A binder for this site has to satisfy two surfaces at once. One is a broad, greasy patch of aromatic side chains on the strands of a beta sandwich, which rewards shape and close packing. The other is a set of loops in which a glycine-rich stretch offers mostly backbone and an acidic side chain asks for a polar or positively charged partner. The target is the NigD-like C-terminal beta sandwich domain-containing protein from Sunxiuqinia, and the binder is an antibody Fv with a heavy chain (HC) and a light chain (LC). Every structure here, and every verdict on binding, was computed rather than measured at the bench.

Target sequence: MNKFSLILLLAFIWACTEKQEVPDLKIKTTGVSDYVDLNFSNADSLMNDPVKINTVKVEGDLLIVNLSYGGGCKVHTIDLARVHPWCGTPPLPPPSFEIRHNANNDFCEAWFTETLQFDISRLRESGESPVTFTFSATGYGDEHFQKELSYEFE

Starting binder, HC then LC: VH: QVQLVQSGAEVVKPGASVKVSCKASGYTDDGYYIHWVRQAPGQGLEWIGSIFSLDGKPNYAQKFQGRATLTVDTSISTAYMELSRLRSDDTAVYYCTRPGGGDPISMGVWGKGTTVTVSS VL: DIVMTQTPLSLSVTPGQPASISCKSSQSLYAYKGGYLLSWYLQKPGQSPQSLIYKASNRASGVPDRFSGSGSGTDFTLKISRVEAEDVGVYYCGQSIERPYTFGSGTKVEIK

Backbone model:
């Protein structure tokens, strides 16, 4: 009983302080993905290879991103990351999201365009609608995409 | 549709340089690789290199490394290939090509070519 | 470098008859997301090359359906179901999986 509870406490402490590794996702074909939380302990766990953002919008509970990248020879992973402030004391800044692209050192020169869908409904935990947030991505040639968006829910 | 318009024919002497231009005609607001391919008289196709339109980073076939220089000027939708220290065996038609024309991945759109003649 | 071996080197075809051109690569042309990055081009007399087939089997825009591509791994085929006079020229296969990008030596197609 106490030993079982102590094991759970130690596992919880370990998970909170350990640098999280995000596994290499194979294909984001047609489904809706959740976003990944990045904080000070895991901020460098996702690669940040360049990507071109063509459009981004909120529709219902989804952040819909049309983006392009070069490659074709290796698996790429593309995540939406919510980047949390290093120290989370009130008043907190608005939510900040980044695209995180792992090109897996793919040097092939095909050019691909994809539309990805991310569930942002966890933003409802703020309790208030609308939620204003920032969306950003690292582009090619020192380009940096940034846009302010609004998520409305009932 | 995207069209690629190349500069006119060149006659140059051995040891000189030549710079060929390739202008995209029509709307092109996406990222793409611009490839340069040459064809000597009566011969097949030979890849020289490529350059990415959005960051200007070139790649060269080893044979052309140090002699070829690829650049882009995105403000005028134009790519350039410069080949230095020309020899008689550099006489060829030089093509630019990019994705498009129903081939979104490889060499779907070709320029009409620029003839470079190296003559002493 | 990936060597592209194209056969035959020339082909004389009676109008309306089928034609077939083989292209073999020295290593697999499989691209994870793009299928096989093998293209076919036609260079008509006095013209620049034009794209016929990309990703081994996809016809480029405006290419008649008498042209078809097939194959996998290292072995690829271009077929013309009924050769017409406008199909005369040199056919090239090319790979875009690995730099330097390379082409077959060409197949000259003529009408007899």
């Amino acid at each position: 009983m106490n030993k079982f509870s102590l094991i759970l406490l130690l596992a919880f402490i370990w998970a909170c302080t350990e640098k999280q590794e995000v596994p290499d996702l194979k294909i984001k074909t047609t489904g809706v993905s959740d976003y990944v939380d990045l904080n000070f302990s895991n901020a460098d766990s996702l690669m940040n290879d360049p990507v071109k953002i063509n459009t981004v919008k909120v529709e219902g509970d989804l952040l819909i991103v049309n983006l392009s990248y070069g490659g074709g020879c290796k698996v790429h992973t593309i995540d939406l990351a919510r980047v949390h402030p290093w120290c989370g004391t009130p008043p907190l800044p608005p939510p900040s999201f980044e695209i995180r692209h792992n090109a897996n050192n793919d040097f092939c020169e095909a050019w691909f365009t994809e539309t990805l869908q991310f569930d942002i409904s966890r933003l409802r935990e703020s309790g208030e609608s609308p939620v204003t947030f920032t969306f950003s991505a690292t582009g090619y040639g020192d380009e940096h995409f940034q846009k302010e968006l609004s998520y409305e829910f009932e | 549709q995207v069209q690629l318009v190349q500069s006119g024919a060149e006659v140059v002497k051995p040891g000189a340089s030549v710079k060929v231009s390739c202008k995209a005609s029509g709307y092109t607001d996406d990222g793409y690789y611009i490839h340069w391919v040459r064809q000597a008289p009566g011969q097949g196709l030979e890849w020289i290199g490529s350059i990415f339109s959005l960051d200007g980073k070139p790649n060269y076939a080893q044979k052309f490394q140090g002699r070829a220089t690829l650049t882009v000027d995105t403000s005028i939708s134009t790519a350039y290939m410069e080949l230095s220290r020309l020899r008689s065996d550099d006489t060829a038609v030089y093509y630019c090509t990019r994705p498009g024309g129903g081939d979104p991945i490889s060499m779907g759109v070709w320029g009409k070519g620029t003839t470079v003649t190296v003559s002493s | 470098d990936i060597v592209m071996t194209q056969t035959p080197l020339s082909l004389s075809v009676t109008p309306g008859q089928p034609a077939s051109i083989s292209c073999k690569s020295s290593q697999s042309l499989y691209a994870y997301k793009g299928g096989y990055l093998l293209s076919w081009y036609l260079q008509k007399p006095g013209q620049s090359p034009q794209s016929l087939i990309y990703k081994a089997s996809n016809r480029a825009s405006g290419v008649p359906d008498r042209f078809s591509g097939s194959g996998s791994g290292t072995d690829f085929t271009l077929k013309i179901s009924r050769v017409e006079a406008e199909d005369v020229g040199v056919y090239y296969c090319g790979q875009s999986i690995e730099r330097p990008y390379t082409f077959g030596s060409g197949t000259k197609v003529e009408i007899k």

Residues are numbered sequentially along each chain as shown, not by an antibody scheme. In the starting model, HC Phe52 and Leu54 covered the target's Trp111 and Tyr140, with HC Asp55 also against Tyr140. HC Tyr33, HC Ser50, LC Arg99 and LC Tyr101 gathered around the target's Glu109. LC Tyr32 lay over Lys74 and Val75, and LC Lys33 reached Tyr69 and Glu114.

## Round 1: HC Tyr33Asp

HC Tyr33Asp yielded a binder that, compared with the starting design, was predicted to grip the target far less firmly. Tyr33, in CDR-H1, had rested against the target's Glu109. With Asp there, the model gave no placement firm enough to read contacts from. A likely reason is charge: Asp sets a second negative group near Glu109. The starting design remained the best so far.

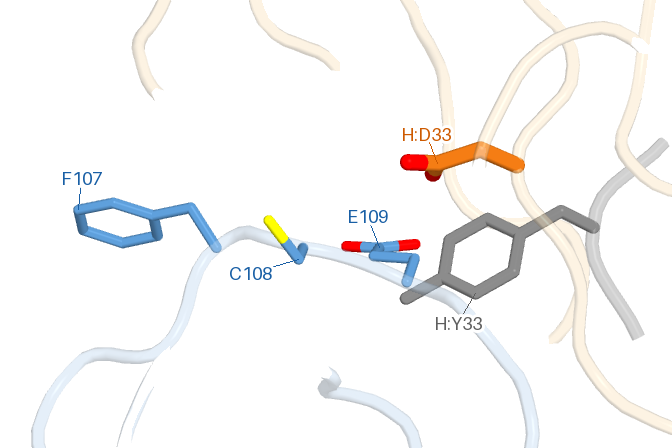
HC Tyr33Asp, with the old side chain in gray, the new one in orange and the target's Phe107, Cys108 and Glu109 in blue. Here and below, any dashes link polar atoms that lie close in one sampled model; the text counts only contacts that most of the models share.

## Round 2: HC Tyr33Phe and HC Phe52Val

The binder was altered by HC Tyr33Phe and HC Phe52Val together, and its predicted grip on the target was loosened by a wide margin. Tyr33 had touched Glu109, while Phe52, in CDR-H2, had covered Trp111 and Tyr140. The new complex was not modelled confidently enough to show what replaced those contacts. Val is smaller than Phe and has no ring to set against the aromatic pair, which may have hurt, but the two swaps were not separated. Neither was kept.

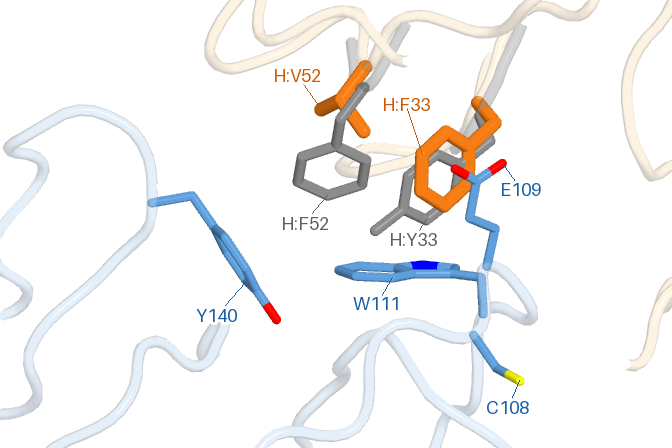
HC Tyr33Phe and HC Phe52Val, laid onto the earlier design's pose, with the target's Cys108, Glu109, Trp111 and Tyr140.

## Round 3: LC Gly34Leu

Given LC Gly34Leu, the binder was expected to bind the target far better. Gly34, in CDR-L1, had made no steady contact. Leu34 settled against the target's Gly72, Ala110 and Phe112. Nearby, LC Lys33 gained a backbone-to-backbone hydrogen bond with Gly72 and lay against it, and HC Asp30 came to rest on Trp111. HC Ile105 lost its contact with Ala110. The likely gain is simple: a greasy side chain filled a place where glycine had offered none. As the only swap, it earns the credit, and it was carried forward.

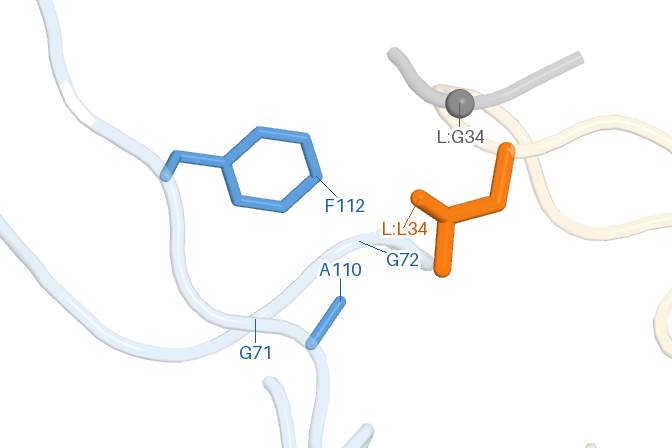
LC Gly34Leu beside the target's Gly71, Gly72, Ala110 and Phe112.

## Round 4: HC Gly31Phe, HC Phe52Tyr and LC Ile97Val

HC Gly31Phe, HC Phe52Tyr and LC Ile97Val yielded a binder that, compared with the best design so far, was predicted to hold the target far less firmly. Before the change, HC Gly31 only grazed Trp111, HC Phe52 covered Trp111 and Tyr140, and LC Ile97, in CDR-L3, lightly met Cys73 and Cys108. The new model was too uncertain to show any of the three replacements at work. Tyr adds a polar hydroxyl at a greasy contact, a possible cost, but the blame cannot be divided. All three were dropped.

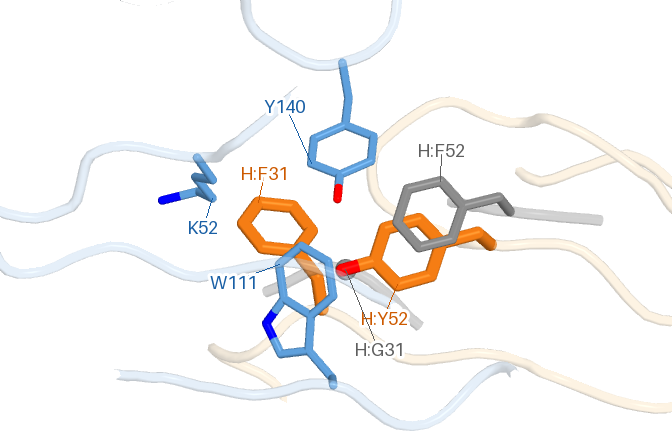
HC Phe52Tyr and HC Gly31Phe near the target's Lys52, Trp111 and Tyr140.

## Round 5: HC Tyr33Phe, LC Ile97Leu and LC Arg99Pro

The binder was altered by HC Tyr33Phe, LC Ile97Leu and LC Arg99Pro, and its grip was thereby loosened greatly, according to the prediction. This time the contacts could be read. Phe33 still lay against Glu109, and Leu97 met Cys73 and Cys108 as lightly as Ile had. The clear change was at LC position 99, in CDR-L3, where Arg had paired its charge with Glu109 and Pro merely brushed it. LC Lys33 also lost its backbone bond with Gly72. Loss of the opposite charge probably contributed, though three swaps came together. None was kept.

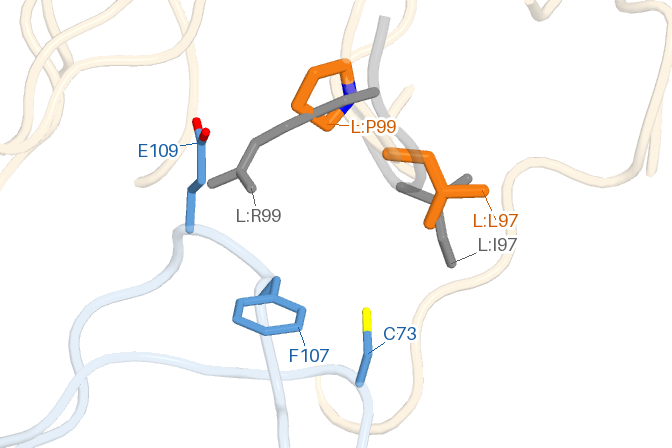
LC Arg99Pro and LC Ile97Leu with the target's Cys73, Phe107 and Glu109.

## Round 6: HC Phe52Ser

With HC Phe52Ser, the binder was expected to bind the target far worse. Phe52 had been pressed against Trp111 and Tyr140, and no dependable placement emerged once Ser took over. This swap stood alone, so the predicted loss belongs to it. Ser is small and polar, and probably cannot replace the greasy surface that Phe gave the two aromatic residues. Phe52 stayed.

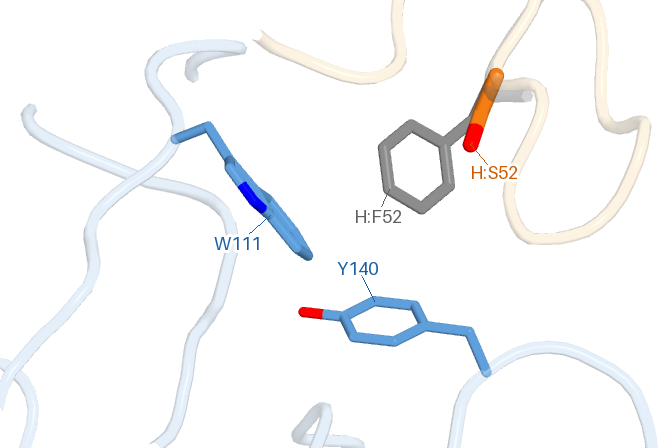
HC Phe52Ser facing the target's Trp111 and Tyr140.

## Round 7: HC Asp55Val and LC Arg99His

HC Asp55Val and LC Arg99His yielded a binder predicted to grip the target far less firmly than the best design so far. Asp55, in CDR-H2, had sat against Tyr140, and LC Arg99 had both touched Glu109 and paired charges with it. The model offered no trustworthy view of Val55 or His99. His is smaller than Arg and less reliably charged, so a weaker partnership with Glu109 is plausible, but the share owed to Val55 is unknown. Both swaps were set aside.

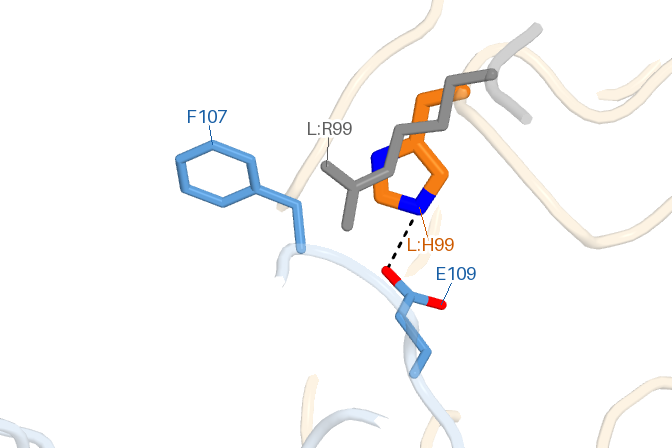
LC Arg99His near the target's Phe107 and Glu109.

## Round 8: HC Phe52Trp

The binder was altered by HC Phe52Trp, and its predicted grip was thereby much loosened. Trp keeps the aromatic, greasy character that Phe52 had turned toward Trp111 and Tyr140, yet the resulting complex could not be placed with confidence. The larger side chain may simply have been too bulky here, although the model does not show a clash. Phe52 was retained.

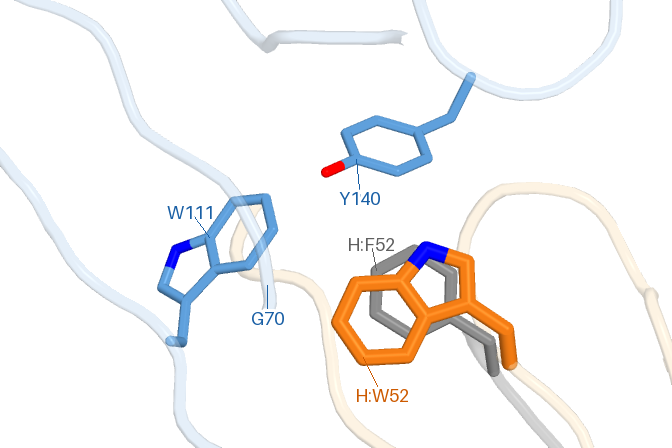
HC Phe52Trp with the target's Gly70, Trp111 and Tyr140.

## Round 9: HC Tyr33Arg

Given HC Tyr33Arg, the binder was expected to bind the target worse, though not by the widest margin. Arg33 still lay against Glu109 and added a salt bridge to it, while HC Asp30 lost its contact with Trp111. On paper, opposite charges should help. But LC Arg99 already paired with Glu109, so a second positive group may have added little. Tyr33 remained for the time being.

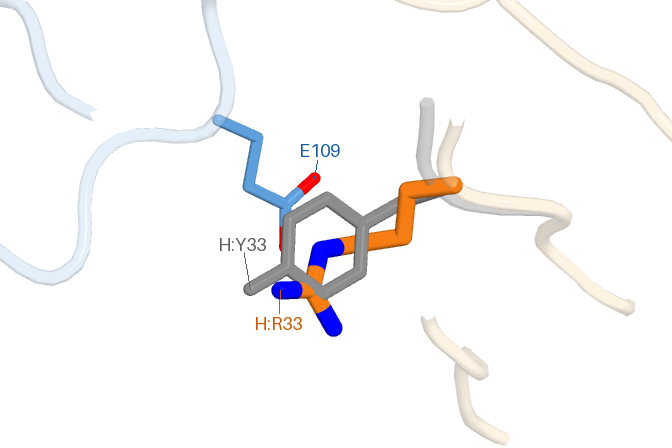
HC Tyr33Arg and the target's Glu109, with the old binder laid onto the new pose.

## Round 10: HC Tyr33Asn, LC Ala31Gly and LC Lys33Arg

HC Tyr33Asn, LC Ala31Gly and LC Lys33Arg yielded a binder that, compared with the best design so far, was predicted to grip the target more firmly. Asn33 kept the contact with Glu109. In CDR-L1, Gly31 touched Gly72 and Cys73 more lightly than Ala31 had touched Cys73. Arg33 kept everything Lys33 had: bonds to Tyr69 and Gly72, packing against Gly72 and Phe112, and a salt bridge with Glu114. LC Leu34 gained a backbone-to-backbone hydrogen bond with Gly72. Arg preserves Lys's positive charge, which fits the unchanged contacts, but the gain cannot be assigned to any one swap. All three were carried forward.

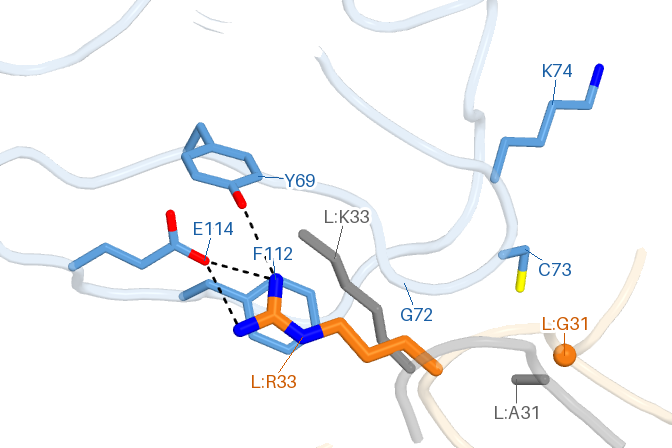
LC Lys33Arg and LC Ala31Gly among the target's Tyr69, Gly72, Cys73, Lys74, Phe112 and Glu114.

## Round 11: HC Asp29Ser and HC Pro99Arg

The binder was altered by HC Asp29Ser and HC Pro99Arg, and its predicted grip on the target was thereby tightened. Neither original residue had made a steady contact. Ser29, in CDR-H1, now grazed Lys52, and Arg99, in CDR-H3, grazed Trp111. LC Ile97 lost its contact with Cys73. Changes this small do not explain the improvement, and the two swaps were not tested apart. Both were carried forward.

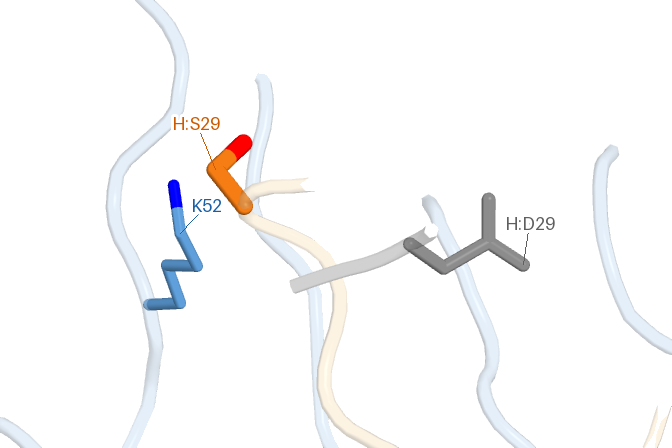
HC Asp29Ser near the target's Lys52, with the old binder laid onto the new pose.

## Round 12: HC Phe52Trp again, in the new background

With HC Phe52Trp, the improved binder was still expected to bind the target far worse. Here the contacts were legible. Trp52 covered Trp111 and Tyr140 just as Phe52 had, HC Asn33 gained a hydrogen bond to Glu109, and LC Tyr32 gained a backbone-to-backbone one with Cys73. The contact list therefore looked richer while the prediction fell sharply. Excess bulk remains a possible cause, but the contacts do not reveal it. Phe52 stayed again.

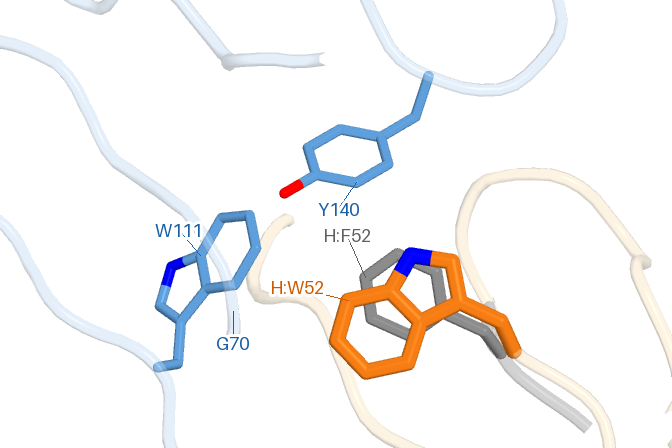
HC Phe52Trp in the newer background, with the target's Gly70, Trp111 and Tyr140.

## Round 13: HC Gly31Trp and LC Arg33Tyr

HC Gly31Trp and LC Arg33Tyr yielded a binder predicted to grip the target less firmly than the best design so far. Trp31 gained a broad contact with Lys52 and Trp111. Tyr33 kept the backbone bond with Gly72 but traded Phe112 for Lys74 and Val75. The binder shifted on the target: HC Asp30 left Trp111, while LC Tyr32 and Ile97 both gained contacts with Cys73. The new aromatic contacts may not have repaid that rearrangement. Neither swap was kept.

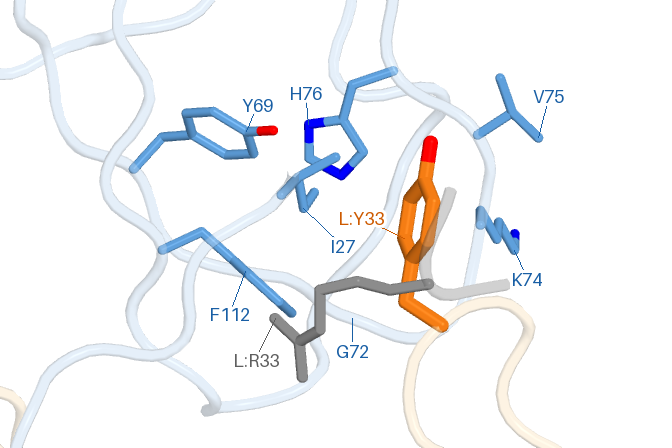
LC Arg33Tyr among the target's Ile27, Tyr69, Gly72, Lys74, Val75, His76 and Phe112.

## Round 14: HC Asp30Val and LC Ile97Phe

The binder was altered by HC Asp30Val and LC Ile97Phe, and the prediction was a looser grip. Asp30, in CDR-H1, had rested on Trp111, whereas Val30 found no steady partner. Phe97 lay more fully against Cys73 than Ile97 had, and LC Tyr32 gained a backbone bond there as the pose moved. Losing the Trp111 contact may have outweighed those gains, but the pair was not separated. Both were dropped.

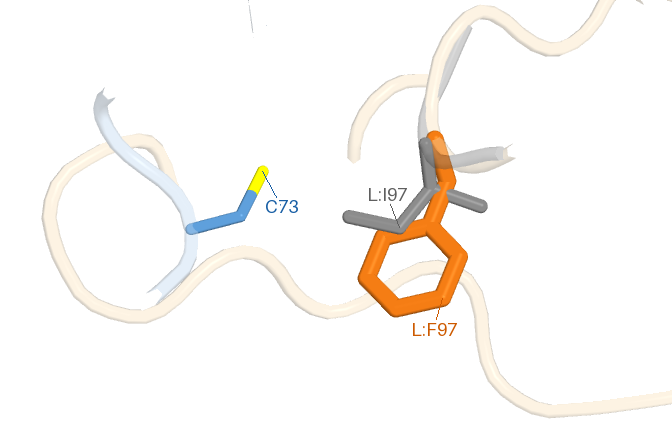
LC Ile97Phe and the target's Cys73, with the old binder laid onto the new pose.

## Round 15: HC Asp30Val and LC Tyr32Leu

Given HC Asp30Val and LC Tyr32Leu, the binder was expected to bind the target worse. Val30 did reach Trp111 this time. Leu32, in CDR-L1, held the same neighbors as Tyr32, namely Cys73, Lys74 and Val75, and added a backbone bond with Cys73. No lost contact accounts for the result. Leu does lack Tyr's aromatic ring, which may matter. The best design so far stood.

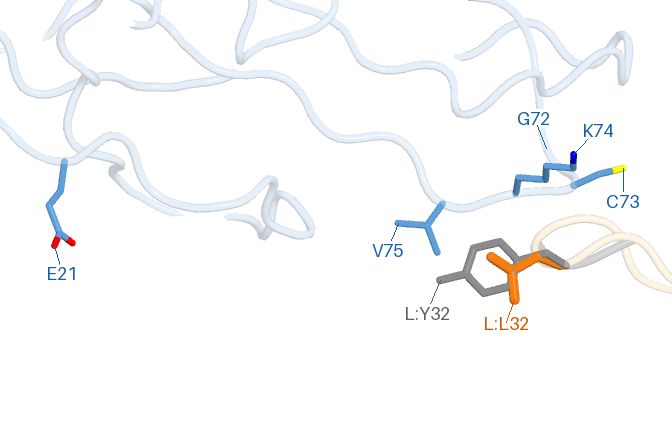
LC Tyr32Leu near the target's Glu21, Gly72, Cys73, Lys74 and Val75.

## Round 16: HC Asp30Asn and LC Arg33His

HC Asp30Asn and LC Arg33His yielded a binder that, compared with the best design so far, was predicted to grip the target less firmly. Asn30 stayed on Trp111. His33 kept its backbone bond with Gly72 and its packing there, but exchanged Phe112 for Lys26 as the pose shifted. LC Tyr32 again gained a backbone bond with Cys73. His is shorter than Arg, which may be why Phe112 was lost. Neither swap was adopted.

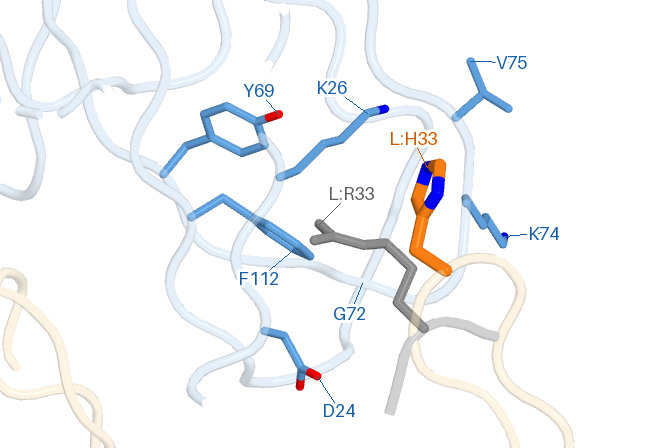
LC Arg33His with the target's Asp24, Lys26, Tyr69, Gly72, Lys74, Val75 and Phe112.

## The design that came out ahead

The overall best was the design from round 11, predicted to bind far better than the starting one. It carries HC Asp29Ser, Tyr33Asn and Pro99Arg, and LC Ala31Gly, Lys33Arg and Gly34Leu.

Final binder, HC then LC: VH: QVQLVQSGAEVVKPGASVKVSCKASGYTSDGYNIHWVRQAPGQGLEWIGSIFSLDGKPNYAQKFQGRATLTVDTSISTAYMELSRLRSDDTAVYYCTRRGGGDPISMGVWGKGTTVTVSS VL: DIVMTQTPLSLSVTPGQPASISCKSSQSLYGYRLGYLLSWYLQKPGQSPQSLIYKASNRASGVPDRFSGSGSGTDFTLKISRVEAEDVGVYYCGQSIERPYTFGSGTKVEIK

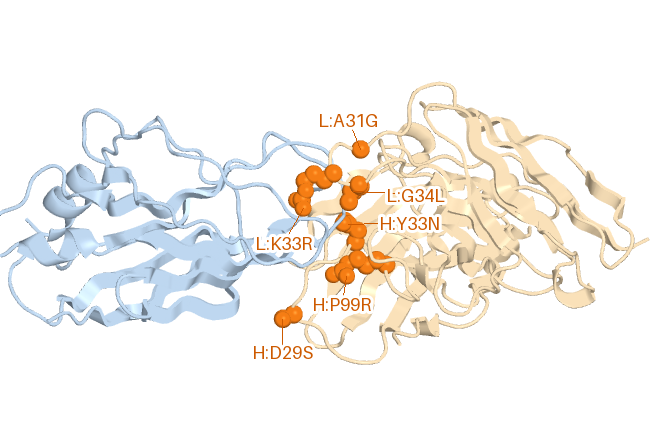
The whole final complex, with the target in pale blue, the binder in pale orange and the side chains that differ from the start as orange spheres.

## What this target wants from a binder

The predictions favor Phe at HC 52, over the target's Trp111 and Tyr140. Ser and Trp each did far worse alone, and Val and Tyr did so in company. Being greasy or aromatic is not enough; size seems to matter too. HC Leu54 and Asp55 share this patch. Leu54 was never varied, and Asp55 was changed only once, alongside another swap.

Against the glycine loop, LC 34 wants a greasy side chain. Leu there is the clearest single gain, reaching Gly72, Ala110 and Phe112. Next to it, LC 33 appears to suit a long, positively charged residue: Arg arrived with a gain, while Tyr and His came with losses, always alongside other swaps.

Around Glu109, the predictions favor keeping LC Arg99 for its opposite charge, since Pro and His both accompanied large losses. LC Tyr101 and HC His35, never varied, also bond to Glu109. At HC 33, Asp is best avoided, and Arg did worse despite its salt bridge. Asn, small and polar, sat in the improved design, though it was never tested alone.

HC Asp30, LC Tyr32 and LC Ile97 are best left alone for now, because every change there came with a predicted loss, though never in isolation. Bulky aromatics at HC 31 fared no better.

Finally, more contacts did not guarantee a better prediction. The extra backbone bond between LC 32 and the target's Cys73 appeared only in variants that fell behind.